# Reading a nanobody interface on a PadR-family regulator

The target is a PadR family transcriptional regulator from Microbacteriaceae, possibly a single domain of the full protein. PadR proteins typically bind DNA through a winged-helix fold.

Target sequence: MDYDLVMKSDSSSSDWSRAAMLLLLLHHLSRAPNHGYGLMDLLRAQGFDVKGATVYPQLSKLQGEGLIRSEWHAPESGPARKVMTITPAGEARLSELLQHWASFQDRLDAALGRNITEGEAR

The binder is a nanobody of 124 residues, numbered here straight along the chain. Its three variable loops, CDR1, CDR2 and CDR3, are the natural places to look for contacts.

Starting design: QVQLVESGGSLVQPGGSLRLSCAASGRTFILQTIGWFRQAPGKEREFVAAIYLDDGETNYADSAKGRFTLSRDNTKNTVYLQMNSLKPDDTAVYYCAARLVGKLTEDAERYNYWGQGTQVTVSS

Backbone model:
Amino acid sequence: MDYDLVMKSDSSSSDWSRAAMLLLLLHHLSRAPNHGYGLMDLLRAQGFDVKGATVYPQLSKLQGEGLIRSEWHAPESGPARKVMTITPAGEARLSELLQHWASFQDRLDAALGRNITEGEAR
Amino acid sequence: QVQLVESGGSLVQPGGSLRLSCAASGRTFILQTIGWFRQAPGKEREFVAAIYLDDGETNYADSAKGRFTLSRDNTKNTVYLQMNSLKPDDTAVYYCAARLVGKLTEDAERYNYWGQGTQVTVSS
Repeated sequence: MDYDLVMKSDSSSSDWSRAAMLLLLLHHLSRAPNHGYGLMDLLRAQGFDVKGATVYPQLSKLQGEGLIRSEWHAPESGPARKVMTITPAGEARLSELLQHWASFQDRLDAALGRNITEGEAR
Repeated sequence: QVQLVESGGSLVQPGGSLRLSCAASGRTFILQTIGWFRQAPGKEREFVAAIYLDDGETNYADSAKGRFTLSRDNTKNTVYLQMNSLKPDDTAVYYCAARLVGKLTEDAERYNYWGQGTQVTVSS
């Protein structure tokens, strides 16, 4: 197997990134409206290796489910931008996702014998 | 997943001051907002104040404005409610609550986690 191909197209890594990507996109949009390039910059700054080919289908899915909405904004100068905003349904989904992730982490820590919460050892 | 523990409630004289603490533990990274509510005997639970954990933006109930100050110490995962010029009407059990996502809100039903409460009594 080609090492470069495995590193760039690792289905395990892609699965983990895809599962987290929904949560991360909703999280950032819950803080402020943004456009696709802005969201990718935020994710990359957080250390996630993301591509438009992965991010834009997720944004389309979120919009189709009514979890975000998008509008074209034509600024006074420069090109129009597709700005996305989280909806109340998206906020509810994000809250649910956060609770599920926290619960899963607790169960995983227990299964691995690690019951100390992050950042505390007393 | 997340536990909230209030502390600092006590008996104080009218005009006195008190600082309440809300310490969060567990998967605290999921929390966006911490708020304080209070409930006096025979009354409905009411909003006191709330703070965004990442930027410190706050919102206060009218009854708290000018007298209470909310602050945070993210290195200790703790939020403080400094209460000054206390009045007998401030006597209540004070609860901290945490919200995962959304704007600052006075709606208790929007808060996902709750502490056990700490008693504040303002009496001569």

How this starting design sits is an open question: the model gives it no placement worth trusting, so there are no reliable contacts to describe at the outset. Every structure and every outcome below is computed by a prediction model, and none is a laboratory measurement. Each round makes its changes to the best design so far and is compared with it.

## Round 1: D54N, D55S and G102V

The changes are D to N at position 54 and D to S at position 55, both in CDR2, and G to V at position 102 in CDR3. Together they make a poorer predicted binder, so the starting design stays in place. Two acidic side chains become neutral and a glycine gains a greasy branch, but neither version is placed confidently. The contacts therefore cannot say which change matters.

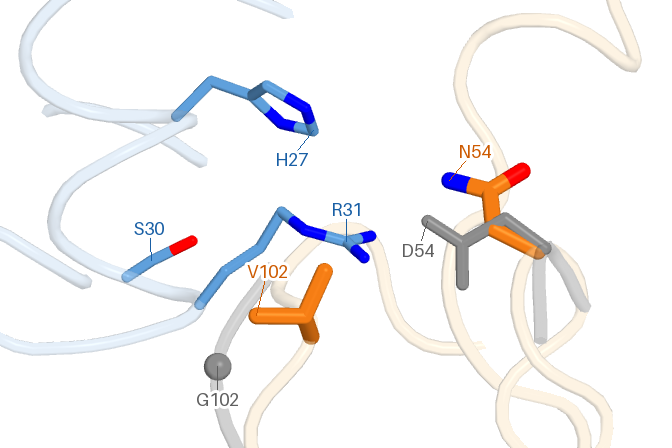
Close-up of G102V and D54N near the target's H27, S30 and R31, with the old side chains gray, the new ones orange and the target's residues blue; the old binder is laid onto the new pose. Each close-up shows one of several predicted models, with close polar atoms joined by dashes; a bond that most other predictions lack is treated as absent in the text.

## Round 2: Y52R and D55N

Here Y becomes R at position 52 and D becomes N at position 55, both in CDR2. The pair scores level with the starting design, which is kept. In the variant, the binder's R52 side chain hydrogen-bonds to the backbone of the target's S30, while N55 finds no lasting partner. A long, charged side chain can evidently reach the target from position 52, but that contact comes with no clear predicted gain.

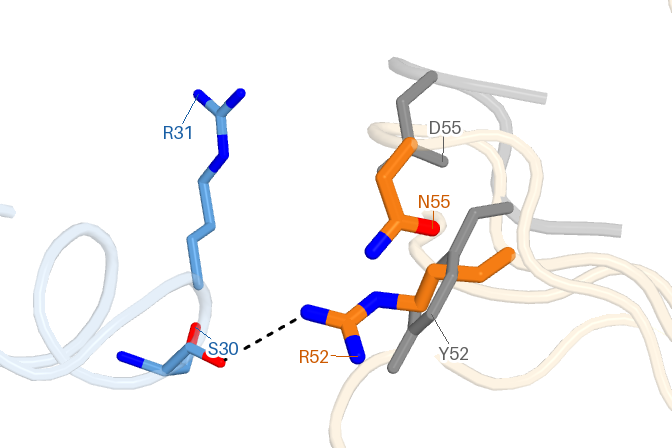
Close-up of Y52R and D55N beside the target's S30 and R31.

## Round 3: F29Y and Y52R

F goes to Y at position 29 in CDR1, and Y again goes to R at position 52. This version is superior by the score and becomes the best design so far. The new Y29 hydrogen-bonds to the target's W101 and Q105 and stacks against W101, whereas R52 settles on nothing in particular this time. Tyrosine keeps phenylalanine's aromatic ring and adds a polar hydroxyl, which probably helps at a spot offering both an aromatic and a polar neighbor. The two changes arrive together, though, so the credit is not settled.

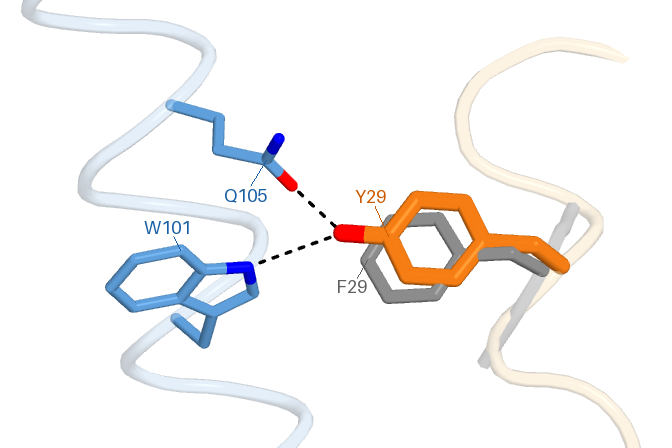
Close-up of F29Y with the target's W101 and Q105.

## Round 4: Y29F and Q32R

Y returns to F at position 29, and Q becomes R at position 32, also in CDR1. The result scores below the best design so far, which carries on unchanged. Before the change, Y29 bonds to the target's W101 and Q105, and Q32 only grazes the target's H27 and R31. Afterward the pose is too uncertain to read. Phenylalanine has no hydroxyl with which to keep the polar contacts, a likely part of the loss, although the new arginine may contribute too.

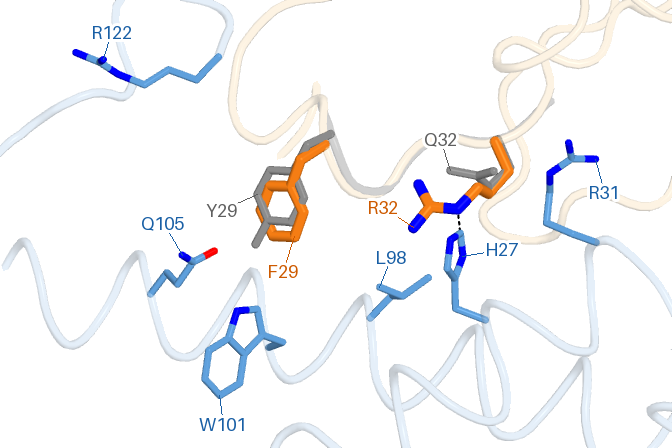
Close-up of Y29F and Q32R near the target's H27, R31, W101 and Q105.

## Round 5: R27S, K103L and Y113S

Three positions change: R to S at 27 in CDR1, and K to L at 103 and Y to S at 113 in CDR3. The combination is predicted to be very harmful and is dropped. In the best design so far, R27 is busy: it forms salt bridges with the target's D106 and D109, bonds to the backbone of Q105, and lies against A102, Q105 and I116. K103 and Y113 make only light contact, with the target's E91 and Q99. Serine is short and uncharged, so losing the arginine's charge pairing is the likeliest cause, though the variant has no dependable pose to confirm it.

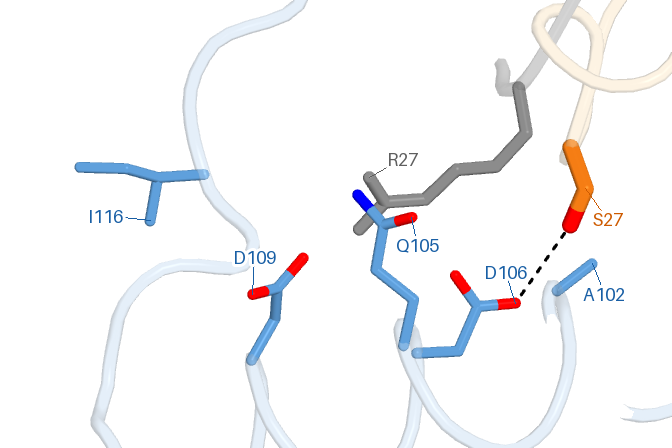
Close-up of R27S facing the target's A102, Q105, D106, D109 and I116.

## Round 6: R27H, Y29Q and D54S

This round puts H for R at position 27, Q for Y at position 29 and S for D at position 54. It is a poorer predicted binder, and the best design so far holds. The pose remains readable. H27 still touches the target's A102, Q105 and D106 but has no salt bridge; Q29 keeps a bond to Q105 and loses W101; S54 swaps a salt bridge with the target's R31 for a hydrogen bond. All three replacements hold on to some polar contact while giving up charge pairing or aromatic stacking, which may explain the drop.

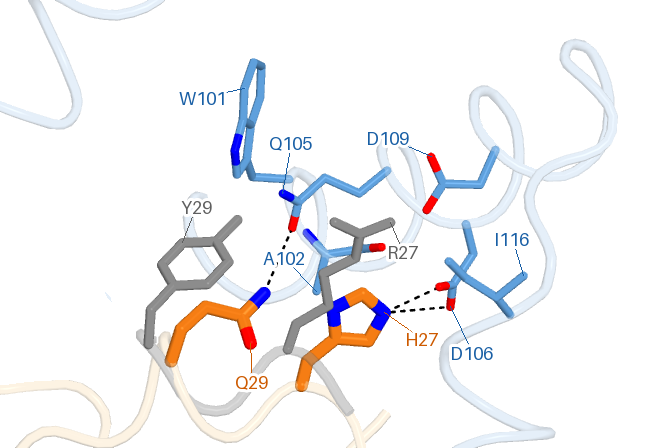
Close-up of R27H and Y29Q with the target's W101, A102, Q105, D106 and D109.

## Round 7: G102A and K103R

Two neighbors in CDR3 change, G to A at position 102 and K to R at position 103. The pair scores above its parent and is now the best design so far. A102 rests on the target's R31, and its backbone bonds to S30. R103 pairs with the target's E91, which K103 hardly reached, and shares a backbone-to-backbone bond with S30. The fuller contact from this stretch of loop plausibly accounts for the gain, but the two changes cannot be separated.

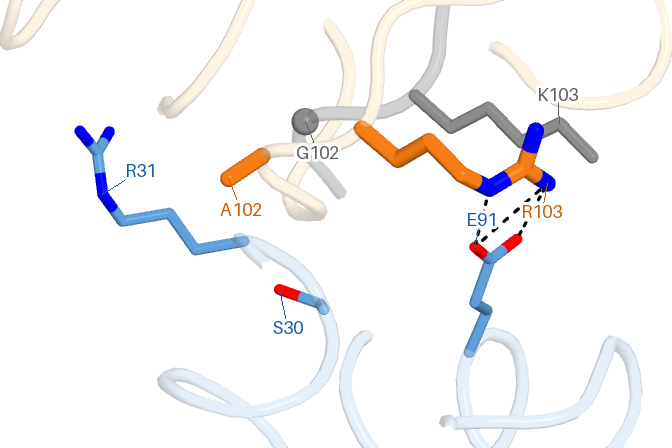
Close-up of K103R and G102A beside the target's S30, R31 and E91.

## Round 8: R27Q and V101R

R becomes Q at position 27 in CDR1, and V becomes R at position 101 in CDR3. The outcome is far inferior by the score, and the changes are not carried forward. R27 had salt bridges with the target's D106 and D109, while V101 lay against E91. Glutamine is polar but uncharged and cannot replace those salt bridges, so its loss of charge is a reasonable suspect. With no trustworthy pose for the variant, the share due to V101R stays unknown.

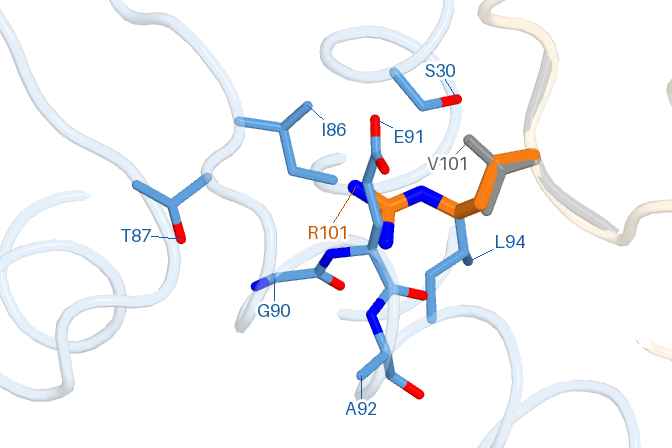
Close-up of V101R near the target's E91 and L94, with the variant laid onto the earlier design's pose.

## Round 9: L100N and A102E

In CDR3, L becomes N at position 100 and A becomes E at position 102. This is a much poorer predicted binder, so the best design so far remains. L100 had been nestled against the target's S95, L98 and Q99, and A102 against R31. Asparagine is polar and suits a greasy neighbor such as L98 less well, which may be the trouble. Charge does not readily explain a problem at position 102, since glutamate and the target's R31 carry opposite signs.

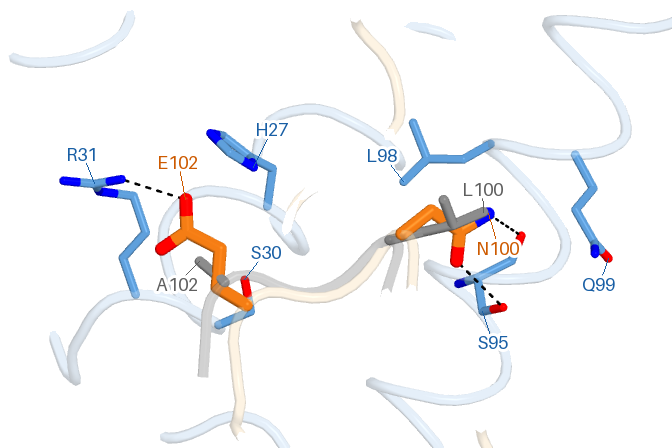
Close-up of L100N and A102E around the target's R31, S95, L98 and Q99.

## Round 10: D55E and R103V

D lengthens to E at position 55 in CDR2, and R becomes V at position 103 in CDR3. The pair is a better predicted binder and takes over as the best design so far. On paper much is given up: D55's salt bridge with the target's R31, and R103's with E91. V103 instead lies against S30 and E91, R52 bonds to the backbone of R31, and V101 reaches L94. Y29 no longer stacks on W101. The contact changes run both ways and do not clearly explain the gain.

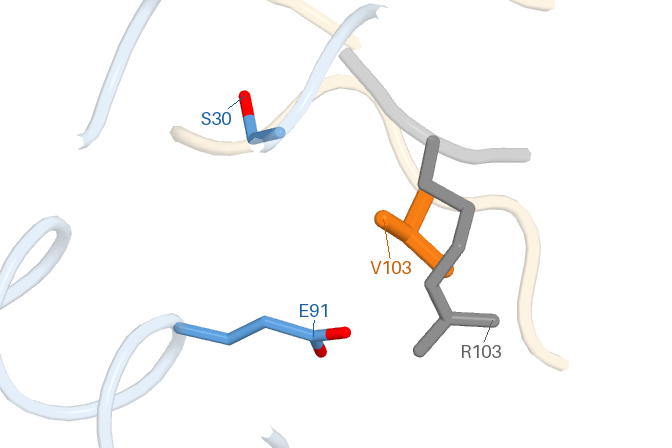
Close-up of R103V with the target's S30 and E91.

## Round 11: I30L, E55H and N112S

The changes are I to L at position 30 in CDR1, E to H at position 55 in CDR2 and N to S at position 112 in CDR3. Together they are predicted to be helpful, and this version becomes the best design so far. L30 touches the target's L98 and A102 only lightly, and position 55 has no steady partner before or after. S112 now hydrogen-bonds to the target's S95, where N112 made only passing contact. That small polar match may help, but no variant isolates it.

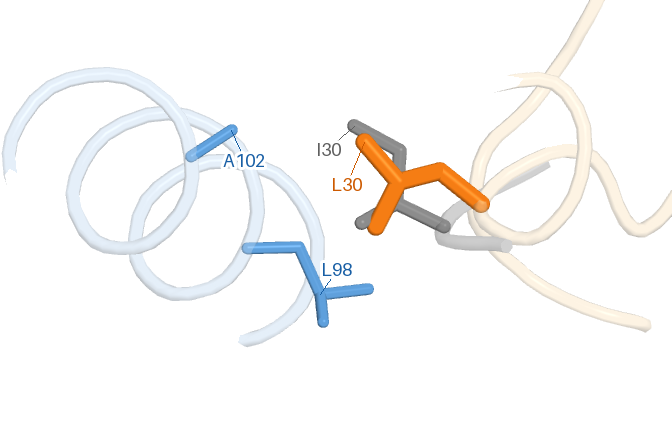
Close-up of I30L near the target's L98 and A102.

## Round 12: L100S and A102E

L becomes S at position 100, and A becomes E at position 102, both in CDR3. The double change scores far below the best design so far and is set aside. L100 had packed against the target's L98 and Q99, and A102 against R31; the variant's own contacts cannot be read with confidence. Serine is smaller and more polar than leucine, so lost greasy contact is a fair inference, with the effect of A102E unresolved.

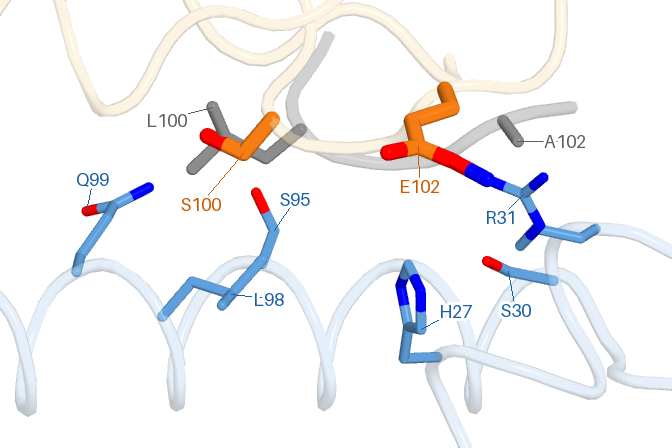
Close-up of L100S and A102E around the target's R31, L98 and Q99.

## Round 13: L100A and V101L

This time L shrinks to A at position 100 while V grows to L at position 101. It is a far poorer predicted binder, leaving the best design so far in place. L100 covered the target's L98 and Q99, and V101 touched E91, L94 and S95. Both new side chains are still nonpolar, so greasiness alone does not seem to be enough; size probably matters too. Which of the two sites is more sensitive to it remains open.

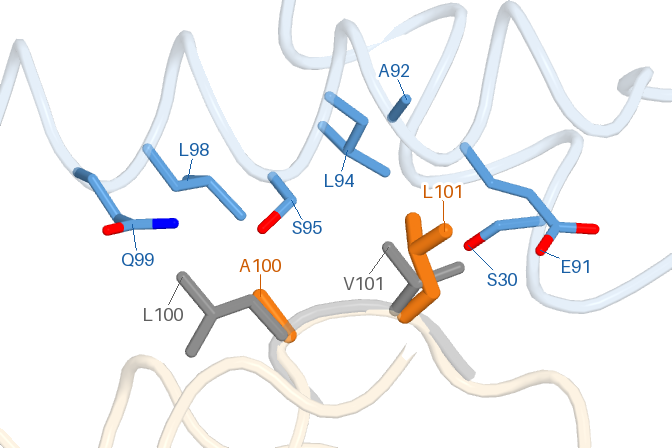
Close-up of V101L and L100A near the target's E91, L94, L98 and Q99, with the variant laid onto the earlier design's pose.

## Round 14: D54R and V103P

D becomes R at position 54 in CDR2, and V becomes P at position 103 in CDR3. The pair is predicted to be severely harmful and goes no further. D54 had formed a salt bridge with the target's R31, and V103 had rested on S30 and E91. An arginine at position 54 would set like charge against like, a likely source of trouble, though the proline may also play a part.

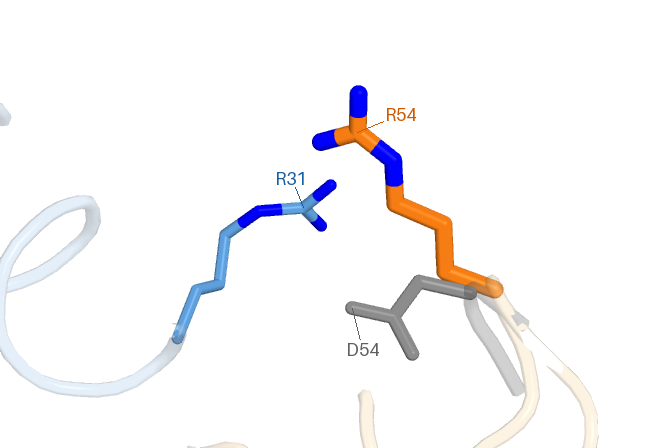
Close-up of D54R facing the target's R31, with the variant laid onto the earlier design's pose.

## Round 15: Y29R and L100D

Y becomes R at position 29 in CDR1, and L becomes D at position 100 in CDR3. The variant is inferior by a wide margin, and the best design so far stands. It loses a tyrosine that bonded to the target's Q105 and a leucine that packed on L98 and Q99. A charged aspartate is a poor match for the greasy L98, which may account for some of the fall.

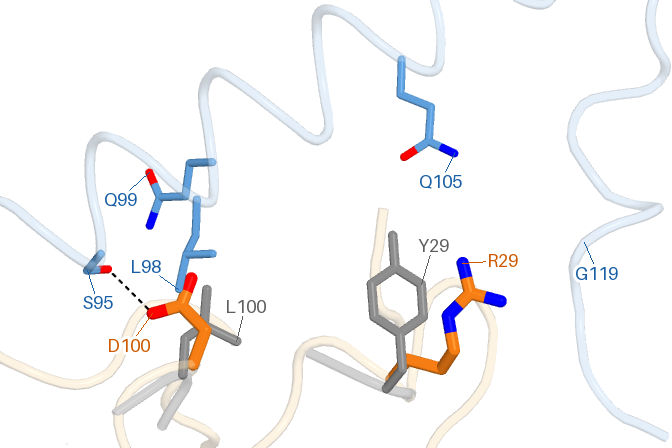
Close-up of L100D and Y29R with the target's S95, L98, Q99 and Q105.

## Round 16: L100E and Y113F

In CDR3, L becomes E at position 100 and Y becomes F at position 113. This is a poorer predicted binder and is not kept. The pose is readable: E100 hydrogen-bonds to the target's S95 and Q99 and still lies against S95 and L98, while F113 loses the slight contact Y113 had with Q99. More hydrogen bonds do not bring a better score here, perhaps because a charged group sits poorly beside L98.

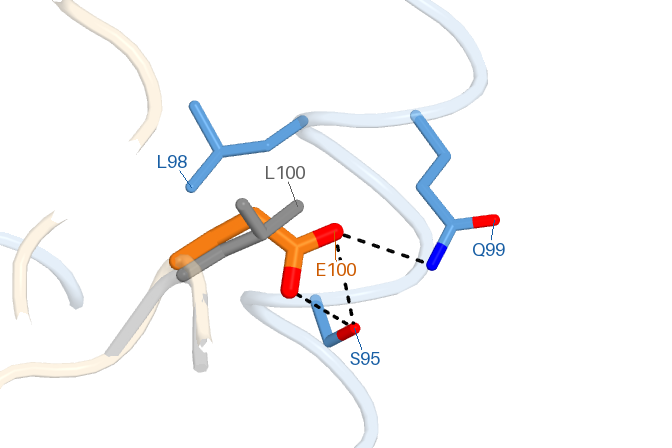
Close-up of L100E among the target's S95, L98 and Q99.

## Round 17: Y29R and R99H

Y becomes R at position 29 in CDR1, and R becomes H at position 99 in CDR3. The model ranks the result far below the best design so far, which is retained. Y29 had bonded to the target's Q105, and R99 had formed a salt bridge with E91. Histidine is shorter than arginine and less reliably charged, so a weaker pairing with E91 is plausible, but the two losses cannot be told apart.

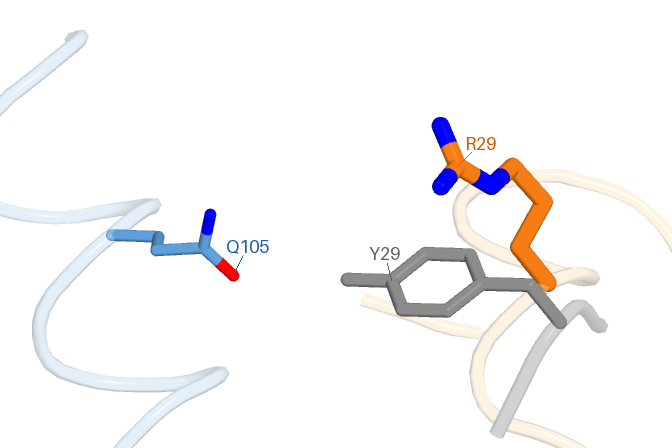
Close-up of Y29R near the target's Q105.

## Round 18: H55D, T105S and S112D

H becomes D at position 55 in CDR2, while T becomes S at position 105 and S becomes D at position 112, both in CDR3. The trio is a much poorer predicted binder and is rejected. Positions 55 and 105 have no steady target contact in either version, and D112 bonds to the target's Q99 as well as S95. These contacts do not explain so large a drop.

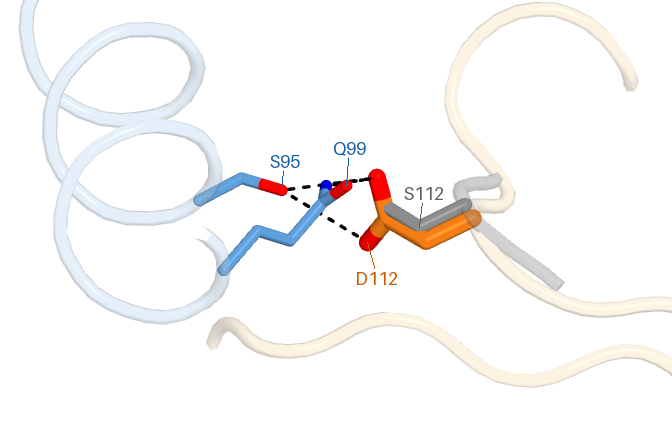
Close-up of S112D with the target's S95 and Q99.

## The final design

The overall best is the design from round 11, a far better predicted binder than the starting one. The model has moderate confidence in its interface.

Final design: QVQLVESGGSLVQPGGSLRLSCAASGRTYLLQTIGWFRQAPGKEREFVAAIRLDHGETNYADSAKGRFTLSRDNTKNTVYLQMNSLKPDDTAVYYCAARLVAVLTEDAERYSYWGQGTQVTVSS

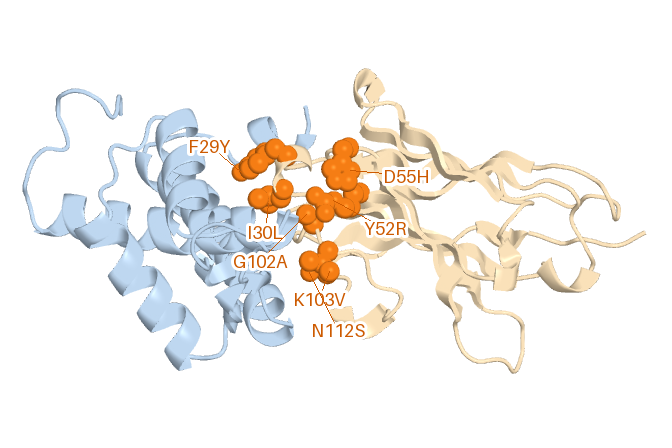
The whole final complex, with the target pale blue, the binder pale orange, and the side chains that differ from the start shown as orange spheres.

## What this target wants from a binder

The predictions favor three kinds of contact. The first is charge pairing. Arginine at position 27 faces the target's acidic D106, and serine, histidine and glutamine there all appear in poorer variants. Aspartate at position 54 answers the target's R31; neutral replacements and arginine also fall in losing sets. R99 and R110 both pair with the target's E91, though R110 is never varied.

The second is a nonpolar patch in CDR3. Leucine at position 100 sits against the target's L98 and Q99, and asparagine, serine, alanine, aspartate and glutamate all come with worse predictions, making this the most consistent lesson of the run. Valine at 101, alanine at 102 and valine at 103 continue the surface. Position 103 also accepted arginine along the way, so its needs are less strict.

The third is a fitted polar touch: tyrosine at position 29 for the target's Q105, and serine at position 112 for S95. Position 55 looks permissive by contact, yet its changes always came with others.

What to avoid, then, is polar or charged groups at position 100, loss of the arginine at 27, and positive charge at 54 beside R31. Because every round combined changes, these are patterns the model favors, not effects proven one residue at a time.